Student: The target is the chaperone NapD from unclassified Desulfobacteraceae: MPIGGFVVNAQPEFVNEVAGELSDIDDVEVYGFDEKGNIVAVIDSESSTIMEAQVKKIEGLDSVLTVGVAYLHAEDEVEKIENGELVIDNPFQNRKKH

The starting nanobody, numbered sequentially, is: QVQLVESGGGLVQAGGSLRLSCAASGIISKLALMAWYRQDPGKQRALVARILSSGKIHYDDSVKGRFTISRDNAKNTVHLQMNSLKPEDTAVYYCNAFDVFKMEEYWGQGTQVTVSS

Structure prediction before any mutation:
């Protein structure tokens, strides 16, 4: 069960609207935003495939400029893949923050 | 610096119970989540349970119905009530937290849980 912390940057004049749209997406919780258009959110999803779909949905919203990953845990899926118990692509392993 | 301090681990017979506690101290903005992980030798840490500040909870299937996670948002404290313990529950249990406004992750030092036959 992956969980990630994200910074969504939106056009500043639309940050309130974008924050509302994010709050309506399944598994996405918005914790706050600022006047520069930065929105902090957590995605807590059933699989990395679902999380990728939610990130892509956010990236596709009007007025969203970028989505950055600040925190990501998906180690249980990696272990299952290595053991042959689960066959998925975990796209967030290559998106780790610094 | 933020520190997570775990307590409540130890040795217990199969069928017994333990209550793990973890308190976060230091300068904290908002812990969006608190969680318990376990680590077996030679493996990555595996999620046992997590609880978001919203109250959303997730349990690993192996502990569902036996373990209960709870948190006190005002005190930045998380608990794991571990009932009907099995030898397979033997592991080091780690507290984990994420401060969403600081974008900082914290880990506790770990507490040993040993369940004897």
């Amino acid at each position: 069960m992956p969980i990630g912390g994200f910074v969504v940057n939106a056009q500043p004049e639309f940050v309130n609207e974008v924050a509302g749209e994010l709050s309506d997406i399944d598994d996405v919780e918005v914790y706050g935003f600022d006047e520069k258009g930065n929105i902090v959110a957590v995605i807590d999803s059933e699989s990395s495939t679902i999380m990728e779909a939610q990130v892509k949905k956010i990236e596709g919203l009007d007025s969203v400029l970028t989505v950055g990953v600040a925190y990501l845990h998906a180690e249980d899926e990696v272990e299952k893949i290595e053991n042959g118990e689960l066959v998925i692509d975990n796209p967030f392993q290559n998106r780790k923050k610094h | 610096q933020v520190q997570l301090v775990e307590s409540g681990g130890g040795l217990v017979q199969a069928g017994g119970s333990l209550r793990l506690s973890c308190a976060a101290s230091g300068i904290i903005s908002k812990l969006a989540l608190m969680a318990w992980y376990r680590q077996d030798p030679g493996k990555q840490r595996a999620l046992v349970a997590r609880i978001l500040s919203s109250g959303k909870i997730h349990y690993d299937d192996s502990v569902k119905g036996r373990f209960t996670i709870s948190r006190d948002n005002a005190k930045n404290t998380v608990h794991l009530q571990m009932n009907s313990l099995k030898p397979e529950d033997t592991a080091v249990y780690y507290c984990n937290a994420f401060d969403v406004f600081k974008m900082e992750e914290y880990w506790g030092q770990g507490t040993q849980v040993t369940v004897s036959s």

Tutor: Every structure and effect on binding here comes from a prediction model's assessment, not from measurement.

Student: What does S54N+F101R do to the nanobody?

Tutor: Predicted affinity decreases. In the template, S54 in CDR2 hydrogen-bonds to target E29, and F101 in CDR3 lies against target Y31, G32 and V40. The mutant has no reliable placement, so its contacts are unknown. A charged arginine may suit that largely nonpolar patch poorly, but either mutation could be responsible.

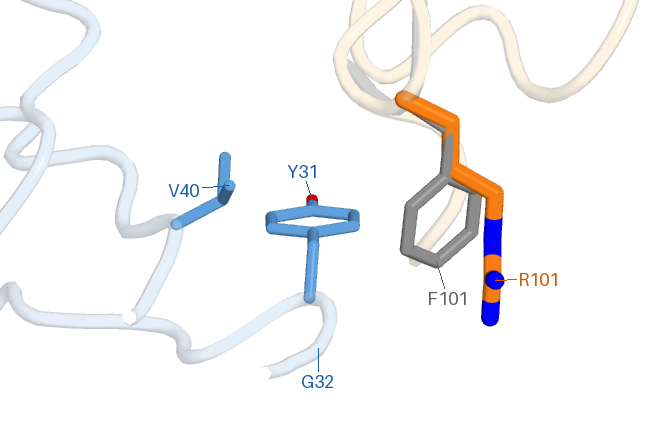
F101R beside target Y31, G32 and V40, with the old side chain gray, the new one orange and target residues blue. Throughout, dashed lines are the polar contacts of just the one model drawn; the text goes by what most predictions agree on, which may be fewer bonds.

Student: How about A32F+S54H?

Tutor: This is computed to be strongly unfavorable. A32 in CDR1 rests on target Y31 and hydrogen-bonds to it through the backbone, while S54 bonds to target E29. Both small residues become rings, and the model cannot settle on a complex. Crowding is plausible, though I can't say at which site.

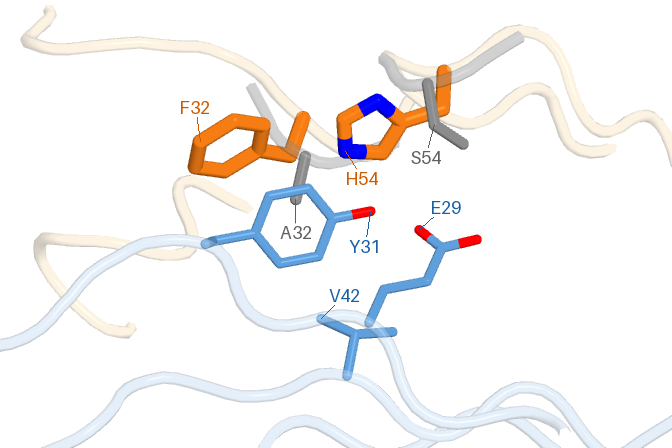
S54H and A32F with target E29, Y31 and V42.

Student: And H58Y, on its own?

Tutor: The mutant is much less likely to bind, by the model. H58 in CDR2 sits against M1, the target's first residue, and with tyrosine no dependable arrangement emerges. Keeping an aromatic ring seems insufficient; histidine's smaller size or its ring nitrogens may matter.

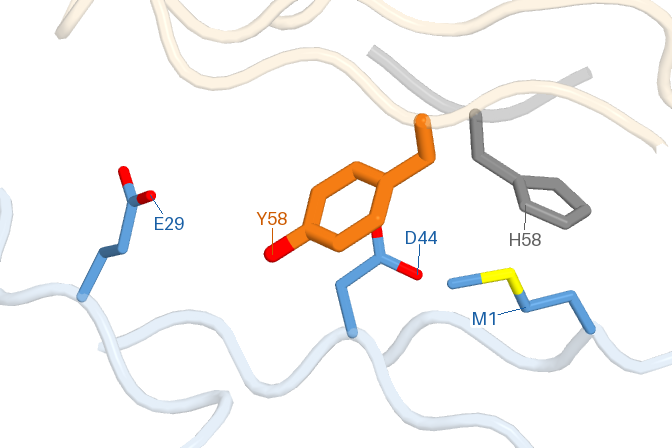
H58Y near target M1, E29 and D44.

Student: What happens with L33V in CDR1?

Tutor: Predicted affinity increases greatly. Leucine contacts target I3 and Y71; valine keeps both and adds target V42, although binder A32 loses its backbone hydrogen bond to target Y31. The shorter, branched side chain probably lets this hydrophobic patch fit together more snugly. This mutant becomes the template.

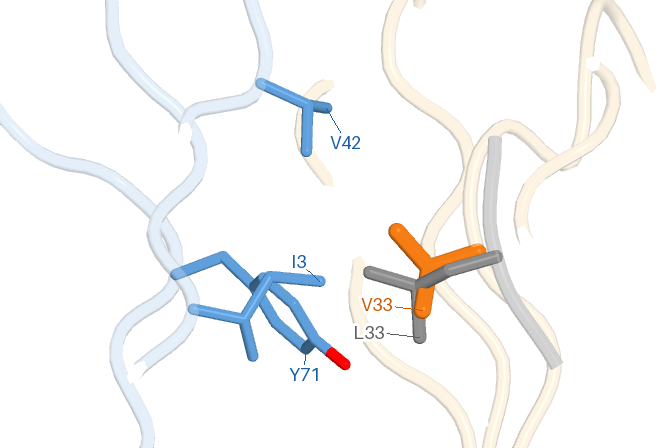
L33V among target I3, V42 and Y71.

Student: What about S53W+S54N in CDR2?

Tutor: The pair is expected to hurt badly. Template S53 only grazes target Y31, next to the bond from S54 to target E29. The mutant's position on the target is uncertain. Tryptophan may be too bulky here, or asparagine a poor substitute for serine's hydroxyl.

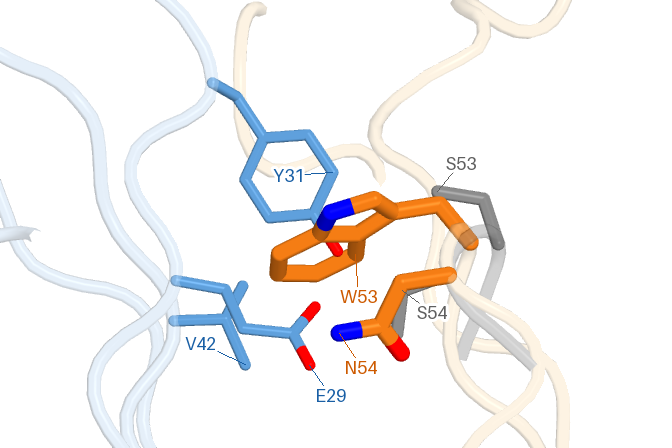
S53W and S54N, with the mutant laid onto the template's pose, beside target E29, Y31 and V42.

Student: How does S54I+K56T fare?

Tutor: It is predicted to be highly deleterious. Template K56 forms salt bridges with target D27 and D44 and hydrogen-bonds to the D44 backbone. Threonine lacks its charge and reach, and isoleucine cannot replace the hydrogen bond from S54 to target E29. No trustworthy complex results, perhaps because this acidic area loses both partners together.

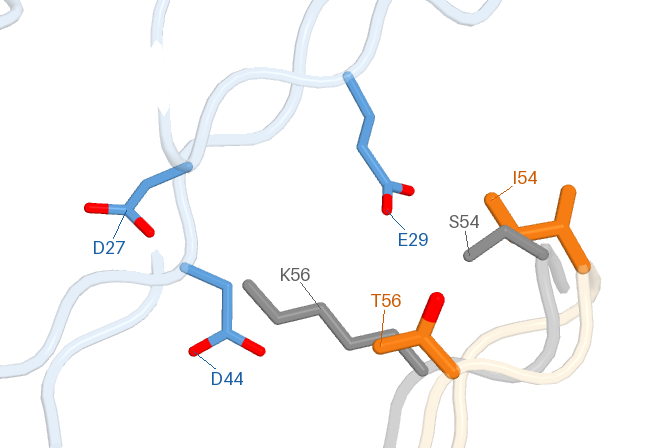
K56T and S54I with target D27, E29 and D44.

Student: And K30I+V33L?

Tutor: Predicted affinity decreases sharply. In CDR1, K30 lies along target Y31, which isoleucine hardly reaches, and leucine at 33 gives up target V42. Framework W107 also loses target H73. Binder A32 and S53 gain hydrogen bonds to target Y31, apparently without compensating. This agrees with the earlier preference for valine, though K30I may contribute.

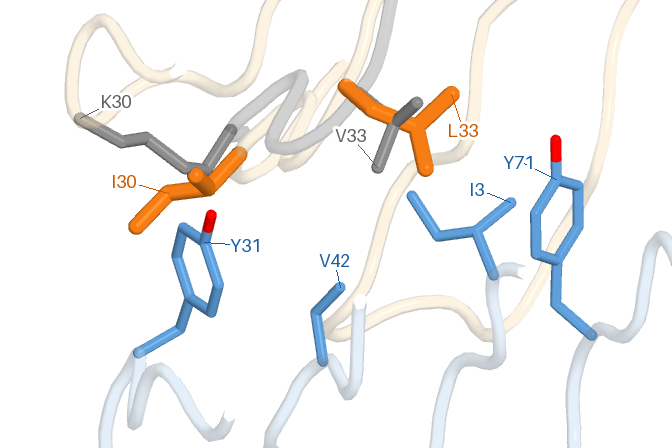
V33L and K30I with target I3, Y31, V42 and Y71.

Student: What comes of S54P+H58S?

Tutor: By the model, binding becomes far less likely. Proline loses the hydrogen bond to target E29 and finds no lasting partner. Serine at 58 still touches target M1 and adds a hydrogen bond to target D44, but binder V33 loses target V42 and F101 loses target G32. Proline may distort CDR2, though its effect can't be separated from losing the histidine.

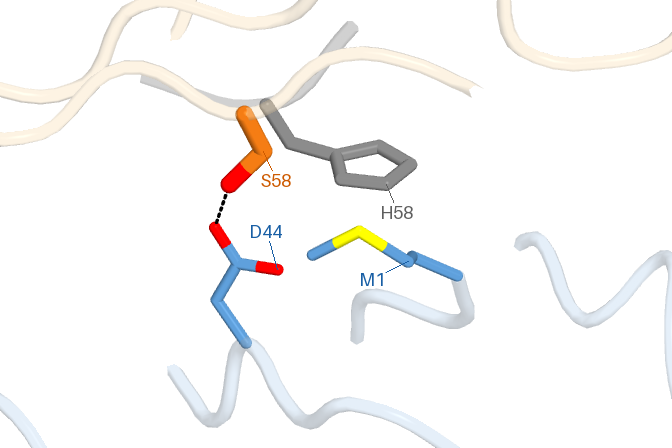
H58S beside target M1 and D44.

Student: What is the result of K30Q+F98Y?

Tutor: It is computed to be favorable. Glutamine lies against target Y31 as lysine did, and tyrosine in CDR3 covers target G5 and Y71 as phenylalanine did. Glycine has no side chain, which leaves room for a flat ring. These unchanged contacts don't explain the gain or show which mutation supplies it. Both enter the template.

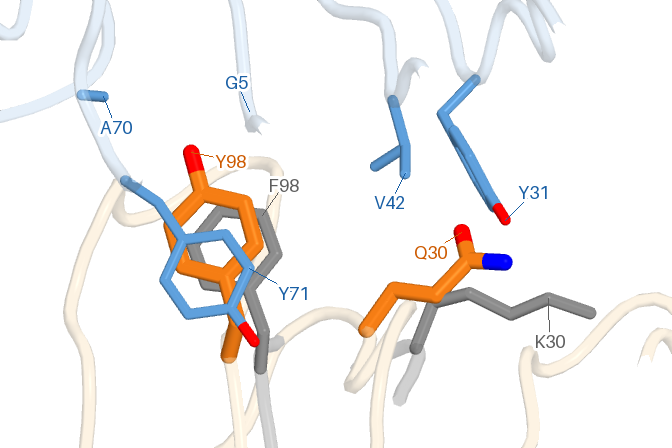
F98Y and K30Q with target G5, Y31, V42, A70 and Y71.

Student: What does H58I do?

Tutor: It is expected to hurt severely. Where histidine rested on target M1, isoleucine leaves the model without a credible complex. A hydrophobic residue might seem a natural partner for methionine, but this result and H58Y suggest that the site depends on histidine's particular shape or polarity.

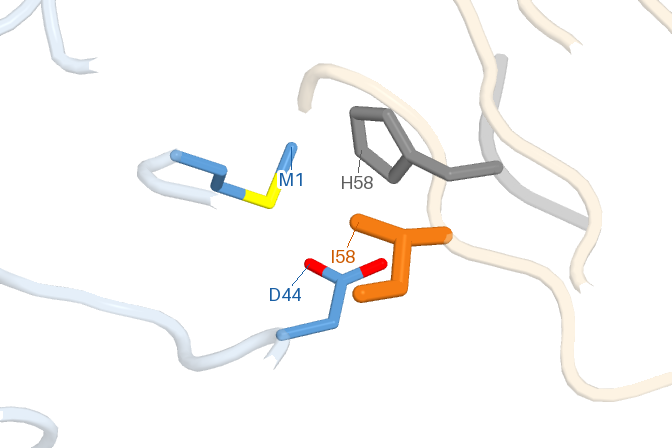
H58I next to target M1 and D44.

Student: And S53N+N96D?

Tutor: These are predicted to be beneficial. Asparagine at 53 makes fuller contact with target Y31 than serine did. In CDR3, N96 hydrogen-bonded to target Y71, whereas aspartate only brushes target Y71 and H73. Binder L52 gains target I3, and R50 loses its bond to the target's P2 backbone. Better packing by CDR2 may outweigh the lost bonds, but neither mutation is isolated. The template takes both.

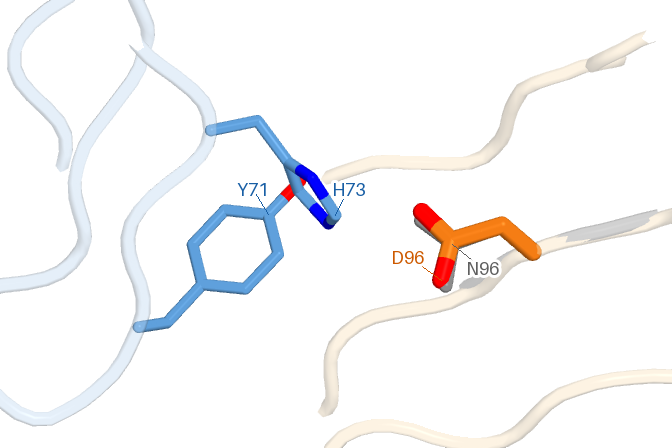
N96D near target Y71 and H73.

Student: How does R50K+F101L compare?

Tutor: Predicted affinity goes down. In CDR2, lysine keeps arginine's salt bridge to target D44, its bond to the target's M1 backbone and its contact with I3, but no longer nestles against M1. Leucine at 101 loses target G32 and only skims Y31 and V40, while binder L52 gains target D44. Lost coverage by the phenylalanine ring is a plausible cause, though R50K may share it.

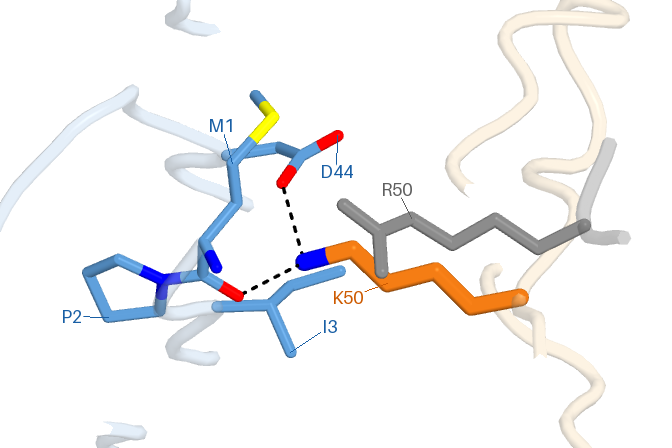
R50K with target M1, P2, I3 and D44.

Student: What about V100M in CDR3?

Tutor: That is computed to be very unfavorable. Valine contacts target Y31 and V40; methionine keeps those and extends to target A41 and V42, but binder Y98 comes away from target G5. The longer chain may push the loop out of place, so touching more residues need not mean fitting better.

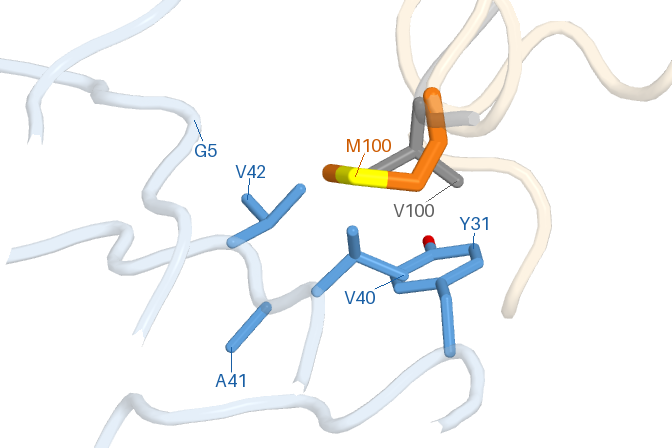
V100M among target G5, Y31, V40, A41 and V42.

Student: What do L52I+N53M change?

Tutor: They are predicted to be neutral. Isoleucine keeps leucine's contact with target I3 and adds target D44, and methionine replaces asparagine against target Y31. Binder Q30 loses its contact with that tyrosine. These positions may tolerate some variety, or gains and losses may cancel. The template stays as it is.

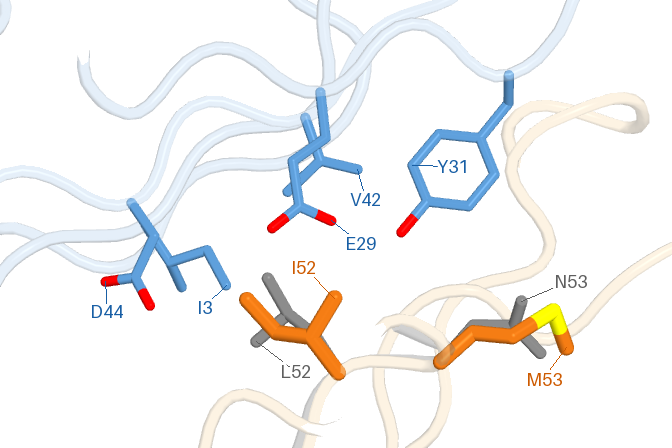
L52I and N53M with target I3, E29, Y31, V42 and D44.

Student: And K56R?

Tutor: Predicted affinity is essentially unchanged. Like lysine, arginine forms salt bridges with target D27 and D44, lies against D44 and hydrogen-bonds to its backbone. A long, positively charged side chain seems to be what counts here. The template retains lysine.

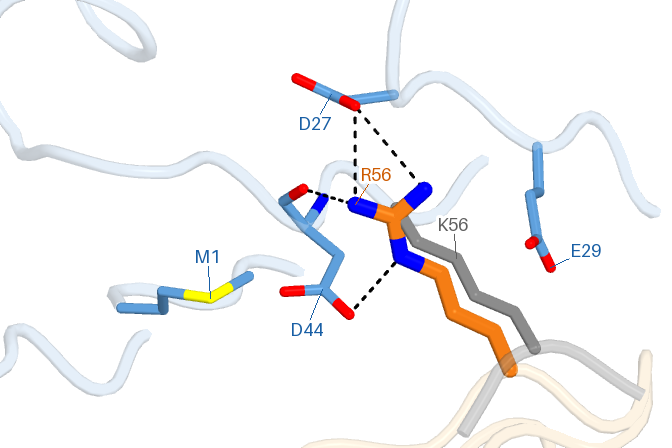
K56R near target M1, D27, E29 and D44.

Student: What is the effect of V100L?

Tutor: The model makes this mutant much less likely to bind. Leucine touches target Y31 and V40 just as valine does, so the contacts offer no explanation. Taken with V100M, the result suggests a space suited to valine's short, branched shape.

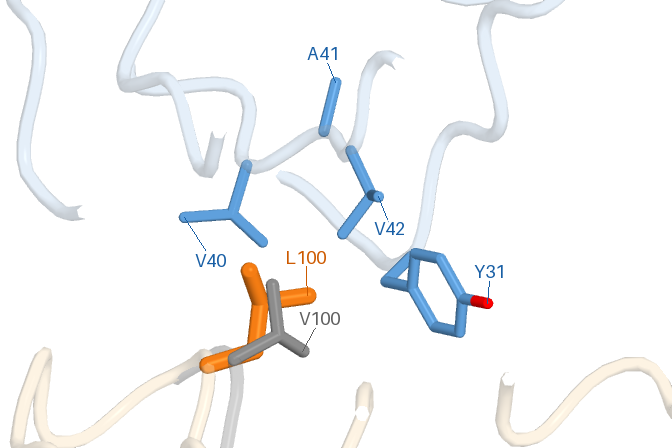
V100L beside target Y31, V40, A41 and V42.

Student: Which design is best overall?

Tutor: The template carrying K30Q+L33V+S53N+N96D+F98Y. Its predicted affinity is far higher than the starting nanobody's, and its interface is modelled with confidence. Its sequence is: QVQLVESGGGLVQAGGSLRLSCAASGIISQLAVMAWYRQDPGKQRALVARILNSGKIHYDDSVKGRFTISRDNAKNTVHLQMNSLKPEDTAVYYCDAYDVFKMEEYWGQGTQVTVSS

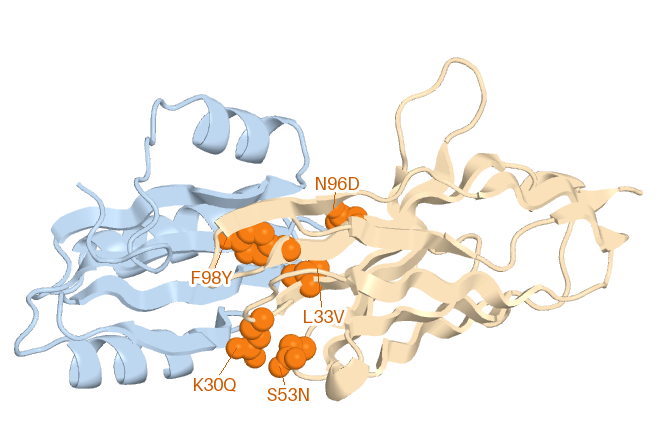
The whole final complex, with the target pale blue, the binder pale orange and side chains that differ from the start as orange spheres.

Student: What does this target want from a binder?

Tutor: The predictions favor a close fit to its exposed strands. Compact valines suit binder position 33, against target I3, V42 and Y71, and position 100, against target Y31 and V40. The best design also lays aromatic rings on this face: Y98 over target G5 and Y71, and F101 over target Y31, G32 and V40. Binder Q30, A32 and N53 gather around target Y31, M103 meets target V7 and A70, and Y37, E105 and W107 meet target H73.

At the acidic edge, the predictions favor positive charge: binder R50 for target D44, and lysine or arginine at 56 for target D27 and D44. They also favor histidine at 58 against target M1. Serine at 54, bonded to target E29, looks worth keeping, since every mutant replacing it is predicted to bind less well, although each carries another mutation too.

They argue against longer side chains at binder positions 33 and 100, against tyrosine or isoleucine at 58 and, less certainly, against bulky rings at 32 and 53 or giving up the ring at 101.